The target is a lumazine-binding protein from Flavobacteriaceae, or possibly one domain of it: MFKKSFKVNGQEDIDDFMLMIDATYHKYSDLTRKDFFAKNSEKIFKTNNSDKLEFEIKNQSLNKIKNLYFTNIFKVDIQILNIDFDLSIIKIKHNFFNQKGELCAILSCNIHWYVKVMTY

The starting nanobody, numbered straight along its chain: QVQLVQSGGGLVQAGGSLRLSCAASVRIANILAFGWYRQAPGKQRELVADISLLGFTKYADSGKGRFTISRDNAKNTVYLQMNRLKPEDTAVYYCHADFLTSEVDDAWGQGTQVTVSS

Computed backbone of the complex, before any changes:
């Protein structure tokens, strides 16, 4: 399973109670997903030119289970749940784990892809 | 370890069709890419077809226009539809999968015999 480790270490990442805010979950999910696509480009796209494709994040949902606080270390994974080829949508789940390996949050999103316009 | 279980081979007359299937065990999380390979006696294993995560395909010339690879991500299963089979298609066919996990890069199926009689 593809995973990345992070630390809650910025004032922009937390609220006044030192809790990780929703925007921070989205930020680290995005970083994990972008790194995953970059590292697996051939297996995902077959071609080595992802510049021919555009991606748009559709529908996102965040379910928080256990709190993450300032200075906590956590891991974010990526899981491909489904691909709808007719709609060109990838359904993705990101699980967030604390240092004890406990599930702290789940972020689900849909990513639409489409081919840039061809030129002659 | 991940197990790939193949089915669908056998004996068929020239001009006939077969559909090969390969299912991954439920213990794996995600499969990035699938491929079908074949090996005839005395020959090296060769790619027949592969399919990426987003469904982009590549076919070897020997099967182009006759063979179709497809995948069902919900079932972690890959298929090879083989039409207008020829005696030279006789081989052991292997499925192959690339994974997301860092512990195992890939896995191979057990192989299935396809025999095309003239």
């Amino acid at each position: 399973m593809f995973k990345k480790s992070f630390k809650v270490n910025g004032q922009e990442d937390i609220d006044d109670f030192m809790l990780m805010i929703d925007a921070t979950y989205h930020k680290y999910s995005d970083l994990t997903r972008k790194d995953f696509f970059a590292k697996n480009s051939e297996k995902i796209f077959k071609t080595n030119n992802s510049d021919k494709l555009e991606f748009e994040i559709k529908n996102q949902s965040l379910n928080k289970i256990k709190n993450l606080y300032f200075t906590n270390i956590f891991k974010v994974d990526i899981q491909i749940l489904n691909i709808d080829f007719d709609l060109s949508i990838i359904k993705i789940k990101h699980n967030f784990f604390n240092q004890k390996g406990e599930l702290c949050a789940i972020l689900s999103c849909n990513i639409h892809w489409y081919v840039k316009v061809m030129t002659y | 370890q991940v197990q790939l279980v193949q089915s669908g081979g056998g004996l068929v007359q020239a001009g006939g069709s077969l559909r090969l299937s390969c299912a991954a065990s439920v213990r794996i999380a995600n499969i990035l890419a699938f491929g079908w390979y074949r090996q005839a006696p005395g020959k090296q294993r060769e790619l027949v077809a592969d399919i990426s995560l987003l469904g982009f395909t590549k076919y070897a010339d020997s099967g182009k226009g006759r063979f179709t690879i497809s995948r069902d991500n919900a079932k972690n299963t890959v298929y090879l539809q083989m039409n207008r089979l020829k005696p030279e298609d006789t081989a052991v066919y292997y499925c192959h999968a690339d994974f997301l996990t860092s512990e195992v890069d890939d896995a191979w199926g057990q192989g299935t015999q396809v025999t095309v009689s003239s």

Every structure and binding outcome here comes from computation, with no experiment behind it.

The first trial is Leu54→Lys, in the nanobody's CDR2. The leucine lies against the target's Ile44, Phe45, Ile90 and Trp113, and its backbone hydrogen-bonds to that of Ile44. Predicted binding is sharply reduced, and no reliable pose emerges. The likely reason is the cost of burying a charge among hydrophobic side chains. The starting design remains the incumbent, the best so far and the basis for the next trial.

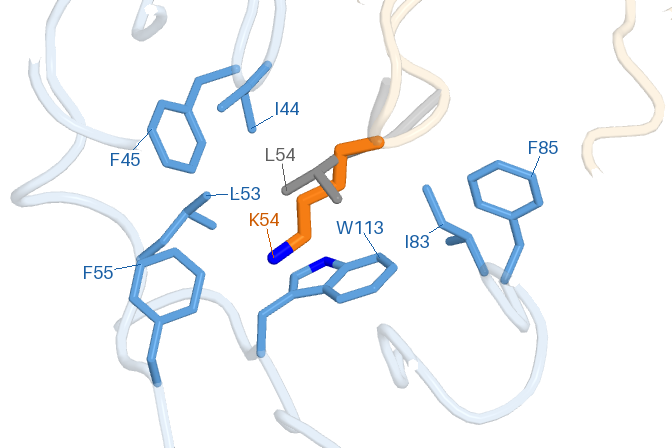
Leu54→Lys, overlaid on the earlier pose, with the old side chain gray, the new one orange, and target residues including Ile44, Phe45 and Trp113 blue. Here and below, any dashes link polar atoms that lie close in one sampled model; a bond that most other predictions lack is treated as absent in the text.

Next come Asn30→Glu, Phe56→Lys and Ser102→Ile. In CDR1, Asn30 touches the target's Gln79 and Ile80 and hydrogen-bonds to the Ile80 backbone. Phe56, in CDR2, rests on the target's Phe45 and Lys46, while Ser102, in CDR3, has no lasting contact. This is a much poorer predicted binder, with no dependable pose. Trading a ring for a positive charge beside the target's Lys46 could be responsible, though the changes cannot be separated.

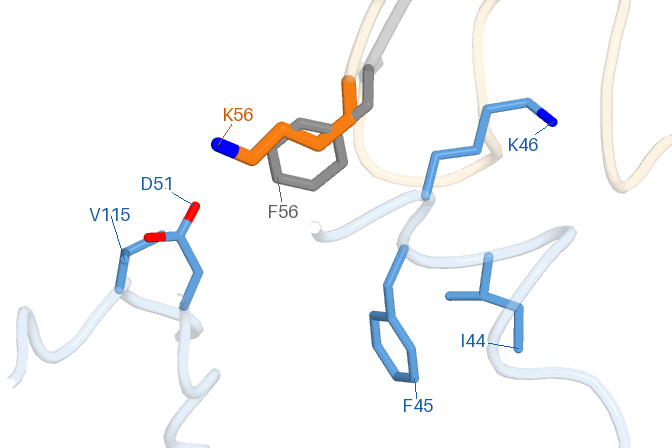
Phe56→Lys beside the target's Ile44, Phe45 and Lys46.

The third trial combines Asp50→Ser in CDR2 with Leu100→Ile and Thr101→Phe in CDR3. Asp50 forms a salt bridge with the target's Lys46, Leu100 meets its Phe36, and Thr101 grazes its Met1. Predicted binding is essentially unchanged, so the incumbent stays. Ser50 hydrogen-bonds to Lys46, Ile100 reaches Phe2 as well as Phe36, and Phe101 lies on Met1, while the nanobody's Asn30 loses its packing. Gains and losses may simply cancel.

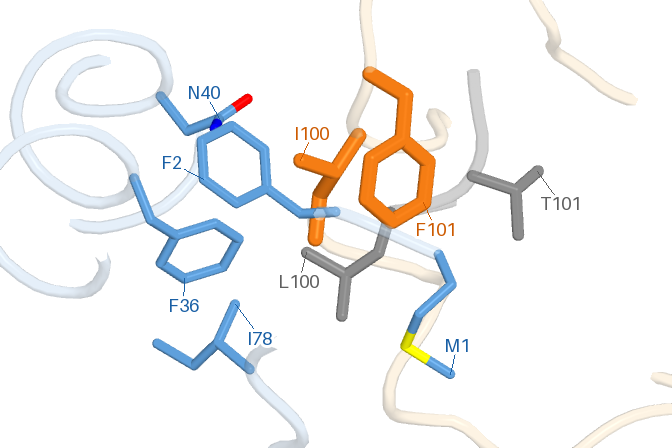
Leu100→Ile and Thr101→Phe near the target's Met1, Phe2 and Phe36.

Now take Gly55→Arg, at a CDR2 position that only brushes the target's Phe85. Predicted binding is improved, and this becomes the incumbent. The arginine lies against Phe85, and the nanobody's Ser52 gains contact with the target's Phe45. A long side chain with a flat, charged tip suits an aromatic ring, which probably explains the gain.

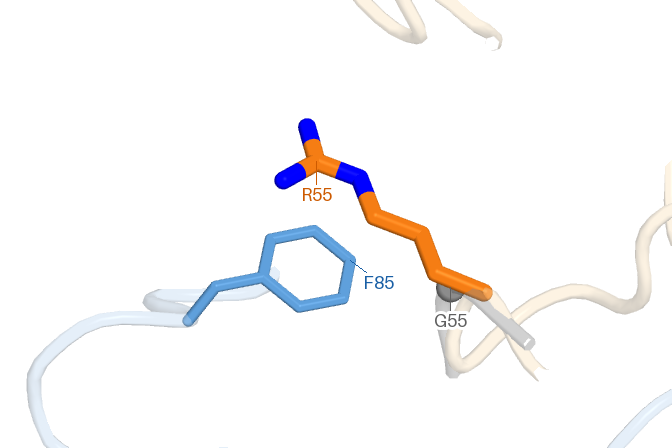
Gly55→Arg beside the target's Phe85.

Ala33→Val enlarges a CDR1 residue that touches the target's Lys43. It leaves predicted binding about the same and is not kept. Valine meets the same lysine. The nanobody's Leu32 gains contact with the target's Ile44, but its Asn30 loses the hydrogen bond to the Ile80 backbone. The extra bulk seems to fit without adding much.

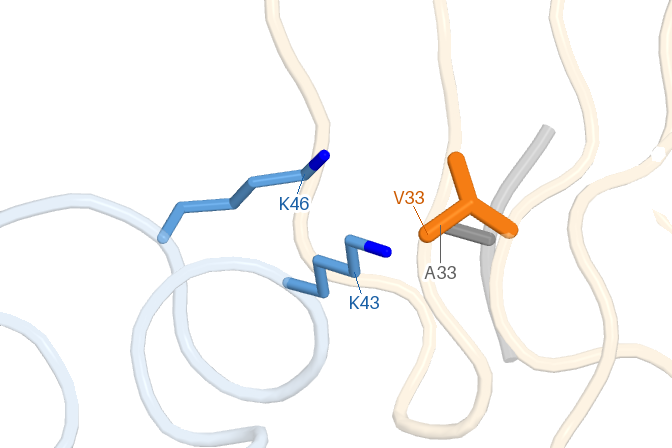
Ala33→Val near the target's Lys43 and Lys46.

We turn to Leu53→Tyr, Arg55→Phe and Asp98→Gln. The nanobody's Leu53 sits on the target's Ile44 and Ile83, with backbone hydrogen bonds to Lys43 and Ile44. Arg55 covers the target's Phe85, and Asp98, in CDR3, forms a salt bridge with its Lys43. Predicted binding is greatly reduced, and the pose is uncertain. Crowding by the tyrosine, removal of the arginine and loss of the salt bridge are all plausible causes.

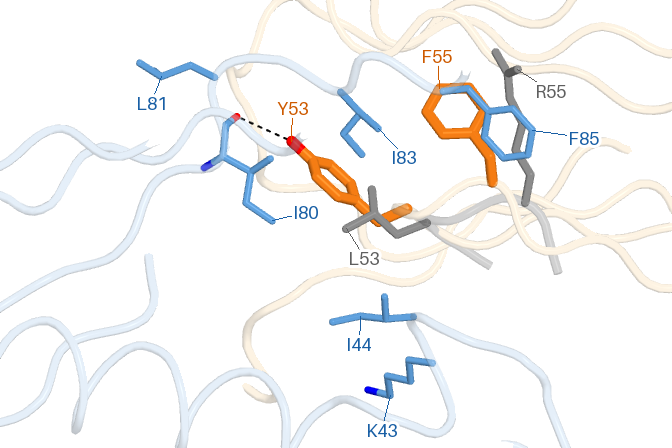
Leu53→Tyr and Arg55→Phe near the target's Ile44, Ile83 and Phe85.

Leu32→Arg replaces a CDR1 side chain lying against the target's Asn40 and Lys43. The result is a poorer predicted binder. Arginine finds no steady partner, and the nanobody's Asn30 loses its hydrogen bond to the target's Ile80, although Ile31 and Leu100 gain contacts. A long, positive side chain may be unwelcome so near the target's Lys43.

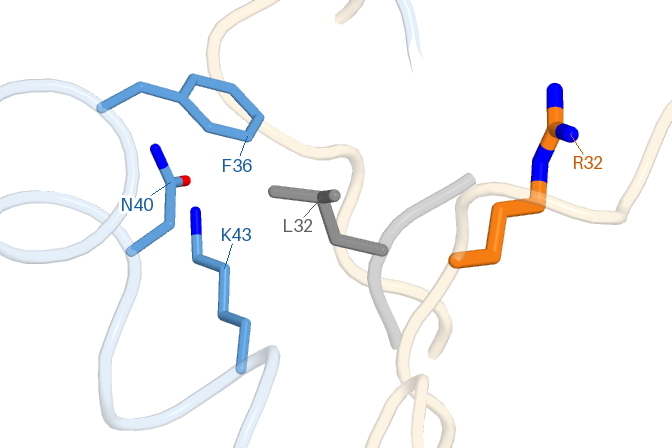
Leu32→Arg near the target's Phe36, Asn40 and Lys43.

The next trial brings Ala29→Leu and Leu32→Ala in CDR1, and Glu103→Ser in CDR3. Ala29 skims the target's Ile80, Leu32 meets its Asn40 and Lys43, and Glu103 has no regular partner. Together they make a better predicted binder, our new incumbent. None of the new side chains holds a steady contact. Instead, the nanobody's Asn30 hydrogen-bonds to the target's Leu81 backbone, the Phe99 backbone bonds to the target's Lys43, and Leu100 reaches its Asn40. The loops may be settling differently, but no single change can take the credit.

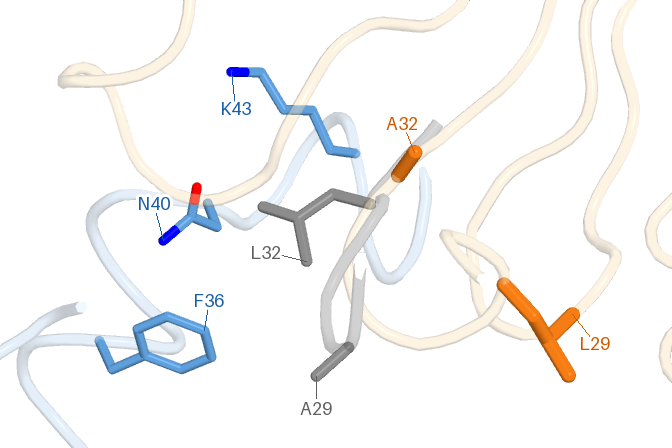
Leu32→Ala and Ala29→Leu, with the target's Phe36, Asn40 and Lys43.

Ala33→Val returns, now with Leu53→Val and Leu100→Tyr. Ala33 touches the target's Lys43. The nanobody's Leu53 contacts the target's Ile44 and Ile83 and makes a backbone hydrogen bond to Lys43. Leu100 lies on the target's Phe36, Asn40 and Ile44, its backbone bonded to Asn40. Predicted binding is improved, and all three changes carry forward.

Val33 keeps Lys43, Val53 keeps only Ile44, and Tyr100 packs against the same residues as the leucine did. The nanobody's Leu29 now reaches the target's Ile83, and its Arg27 hydrogen-bonds to the backbone of Ile80 and Leu81, although other hydrogen bonds disappear. Perhaps the smaller residue at 53 makes room for CDR1, or the tyrosine covers its patch more fully.

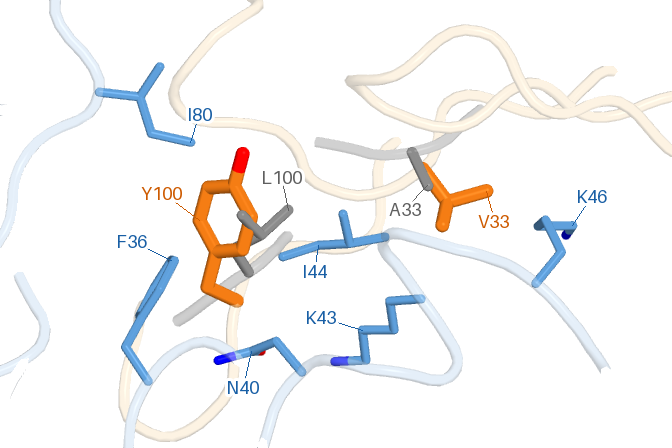
Leu100→Tyr and Ala33→Val near the target's Phe36, Asn40, Lys43 and Ile44.

Consider Ile28→Leu, Phe56→Ile and Thr101→Ala. Ile28, in CDR1, has no stable contact. Phe56 now spans the target's Phe45, Lys46, Asn49 and Leu53, and Thr101 hydrogen-bonds to its Asn40 and Lys39 backbone. Predicted binding is heavily reduced, with no trustworthy pose. Losing the broad ring, the threonine hydroxyl or both could account for it.

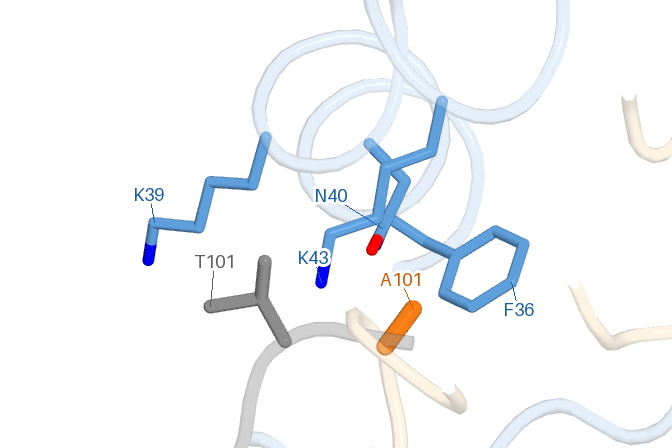
Thr101→Ala, overlaid on the earlier pose, near the target's Lys39 and Asn40.

Then we have Val33→Ile, Phe99→Leu and Tyr100→Gly. Val33 touches the target's Lys43, the Phe99 backbone bonds to that lysine, and Tyr100 covers the target's Phe36, Asn40 and Ile44. The variant is a far poorer predicted binder. The pose shifts, and although Ile33 still meets Lys43, Leu99 loses its hold, Gly100 scarcely reaches Asn40, and the hydrogen bonds from Thr101 vanish. Replacing a large ring with flexible glycine may loosen this whole stretch of CDR3.

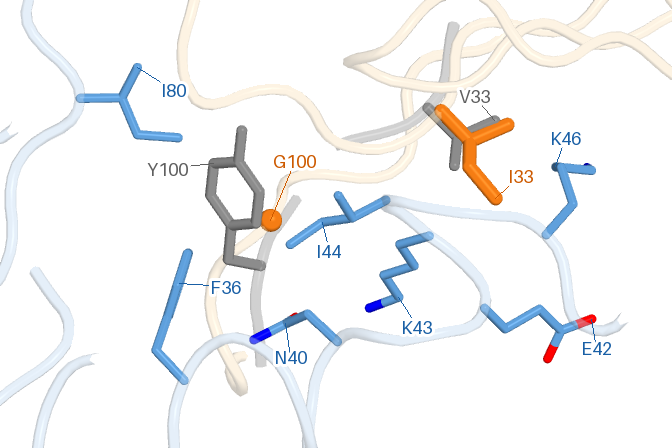
Tyr100→Gly and Val33→Ile near the target's Phe36, Asn40, Lys43 and Ile44.

Leu29→Asp, Asp50→Gly and Phe56→Leu arrive together. Leu29 rests on the target's Ile80 and Ile83, Asp50 pairs with its Lys46, and Phe56 lies across the patch around its Phe45. Predicted binding is severely reduced, and no convincing pose is found. A carboxylate is a poor match for isoleucines, and the salt bridge and ring go too, so the damage may be shared.

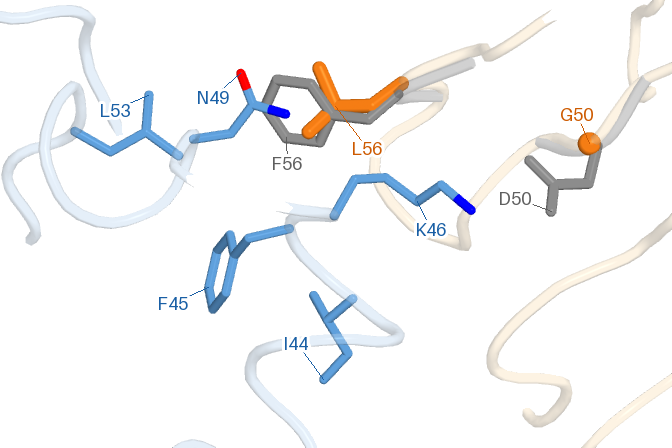
Phe56→Leu and Asp50→Gly, overlaid on the earlier pose, near the target's Phe45 and Lys46.

Phe56→Val, on its own, replaces the ring that touches the target's Phe45, Lys46, Asn49 and Leu53. Here predicted binding is reduced. Valine keeps Phe45 and Lys46 but falls short of the others. It is hydrophobic too, so the position probably needs the ring's size and shape as well.

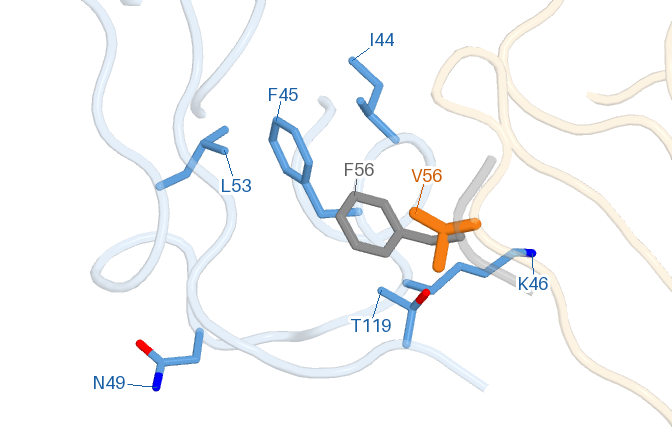
Phe56→Val near the target's Phe45, Lys46, Asn49 and Leu53.

Leu29→Gly removes the side chain lying on the target's Ile80 and Ile83. That gives a poorer predicted binder. Glycine hardly touches Ile80, and the nanobody's Arg27 loses its hydrogen bond to that residue's backbone. The leucine likely both covers the target's strand and steadies CDR1 against it.

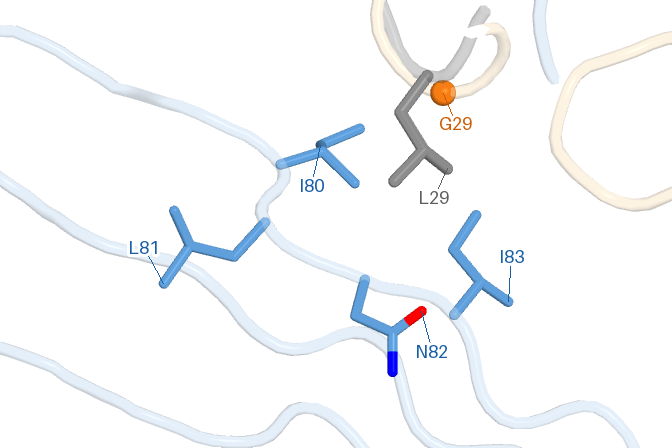
Leu29→Gly beside the target's Ile80 and Ile83.

Next are Leu29→Met, Phe56→Val and Asp98→Gly. Leu29 contacts the target's Ile80 and Ile83, Phe56 the patch around its Phe45, and Asp98 its Lys43. Predicted binding is reduced relative to the incumbent. Methionine keeps both isoleucines and adds the target's Asn82, but Val56 holds only Lys46 and Gly98 has no steady contact. Since the valine is costly alone, we cannot say what the lost salt bridge contributes.

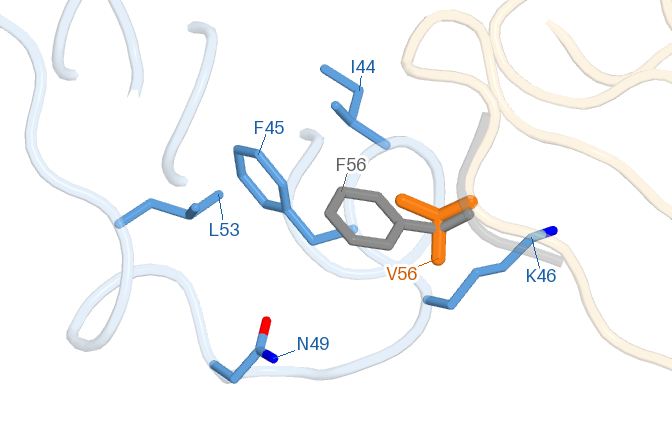
Phe56→Val with the target's Ile44, Phe45, Lys46, Asn49 and Leu53.

Leu54→Pro alters the residue nestled among the target's Ile44, Phe45, Ile83, Ile90 and Trp113. We get a much poorer predicted binder, without a reliable pose. Proline lacks leucine's reach and constrains the backbone. Taken with the lysine result, this suggests the pocket needs a nonpolar side chain that extends into it.

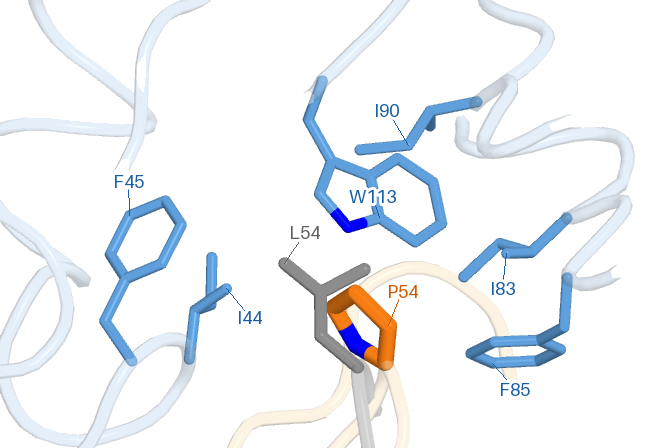
Leu54→Pro, overlaid on the earlier pose, among the target's Ile44, Phe45, Ile90 and Trp113.

Now come Phe56→Arg, Phe99→Tyr and Thr101→Asn. Phe56 covers the target's Phe45, Lys46, Asn49 and Leu53, the Phe99 backbone bonds to its Lys43, and Thr101 bonds to its Lys39 and Asn40. Predicted binding is greatly reduced. Yet Tyr99 keeps its bond, Asn101 still bonds to Lys39 and Asn40 and adds Lys43, and Arg56 bonds to the Phe45 backbone. The arginine gives up Asn49 and Leu53 and puts a positive charge near Lys46, but the contacts do not fully explain so large a drop.

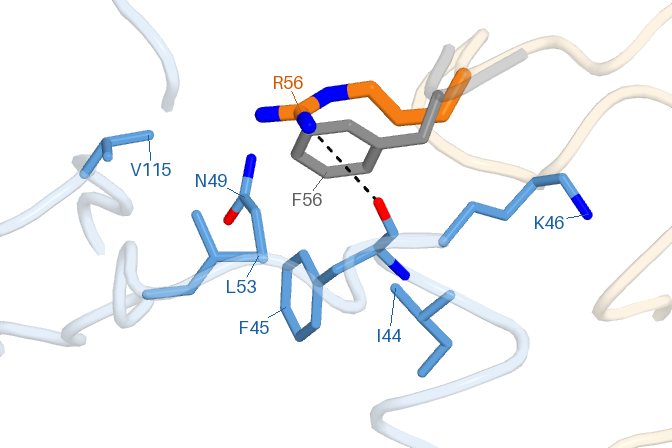
Phe56→Arg near the target's Phe45, Lys46, Asn49 and Leu53.

Ser52→Asn enlarges a CDR2 residue that touches the target's Ile44 and hydrogen-bonds to its backbone. Predicted binding is reduced. Asparagine keeps those interactions and adds a bond to the target's Lys43 backbone. However, the nanobody's Asp50 loses its salt bridge, Leu54 loses the target's Ile83, and Phe56 loses its Asn49. The larger side chain probably nudges its neighbors out of place.

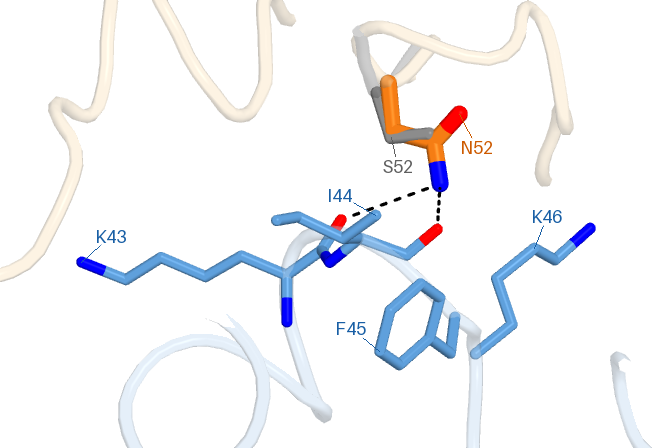
Ser52→Asn beside the target's Lys43, Ile44, Phe45 and Lys46.

Take Leu29→Phe, Asp50→Gly and Asp98→Glu. Leu29 sits on the target's Ile80 and Ile83, while the aspartates pair with its Lys46 and Lys43 respectively. This makes a far poorer predicted binder, with no credible pose. The ring may crowd the strand, glycine cannot bond to Lys46 as serine did, and glutamate may overshoot Lys43, but none is tested alone.

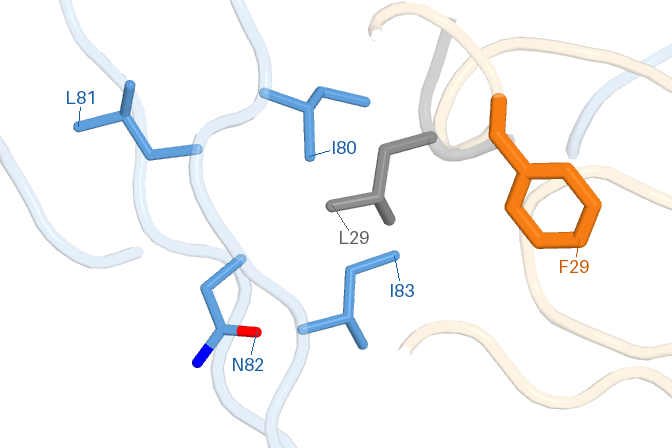
Leu29→Phe, overlaid on the earlier pose, near the target's Ile80 and Ile83.

The best design overall is therefore the incumbent from the ninth trial, carrying Ala29→Leu, Leu32→Ala, Ala33→Val, Leu53→Val, Gly55→Arg, Leu100→Tyr and Glu103→Ser. It is a much better predicted binder than the start, and its interface is modelled with confidence.

Its sequence is: QVQLVQSGGGLVQAGGSLRLSCAASVRILNIAVFGWYRQAPGKQRELVADISVLRFTKYADSGKGRFTISRDNAKNTVYLQMNRLKPEDTAVYYCHADFYTSSVDDAWGQGTQVTVSS

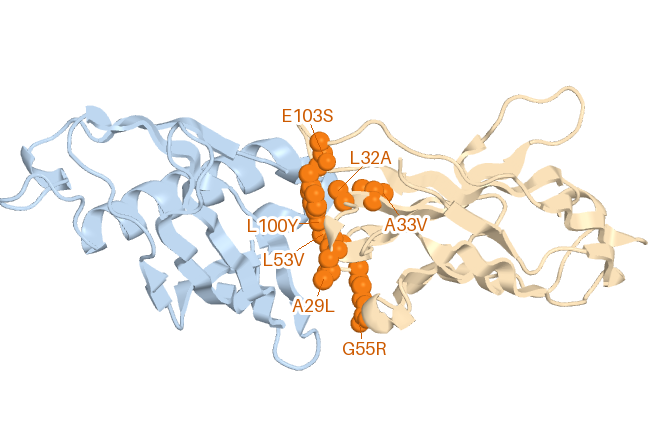
The whole final complex, with the target pale blue, the nanobody pale orange, and side chains that differ from the start as orange spheres.

So what does this target want? The predictions favor a CDR2 with leucine at 54, filling the pocket lined by the target's Ile44, Phe45, Ile90 and Trp113. Around it they favor a small serine at 52, arginine at 55 against the target's Phe85, and phenylalanine at 56 across its Phe45 and Lys46. In CDR1, they favor leucine at 29 on the target's Ile80 and Ile83, with Arg27 bonding to the nearby backbone.

With less direct evidence, they favor a large hydrophobic or aromatic residue at 100 over the target's Phe36, hydrogen bonding from 101 to its Lys39 and Asn40, and aspartates at 50 and 98 facing its Lys46 and Lys43, though serine at 50 is tolerated in one combination. They disfavor lysine or proline at 54, arginine at 32, glycine at 29, a bulkier residue at 52, and giving up the ring at 56.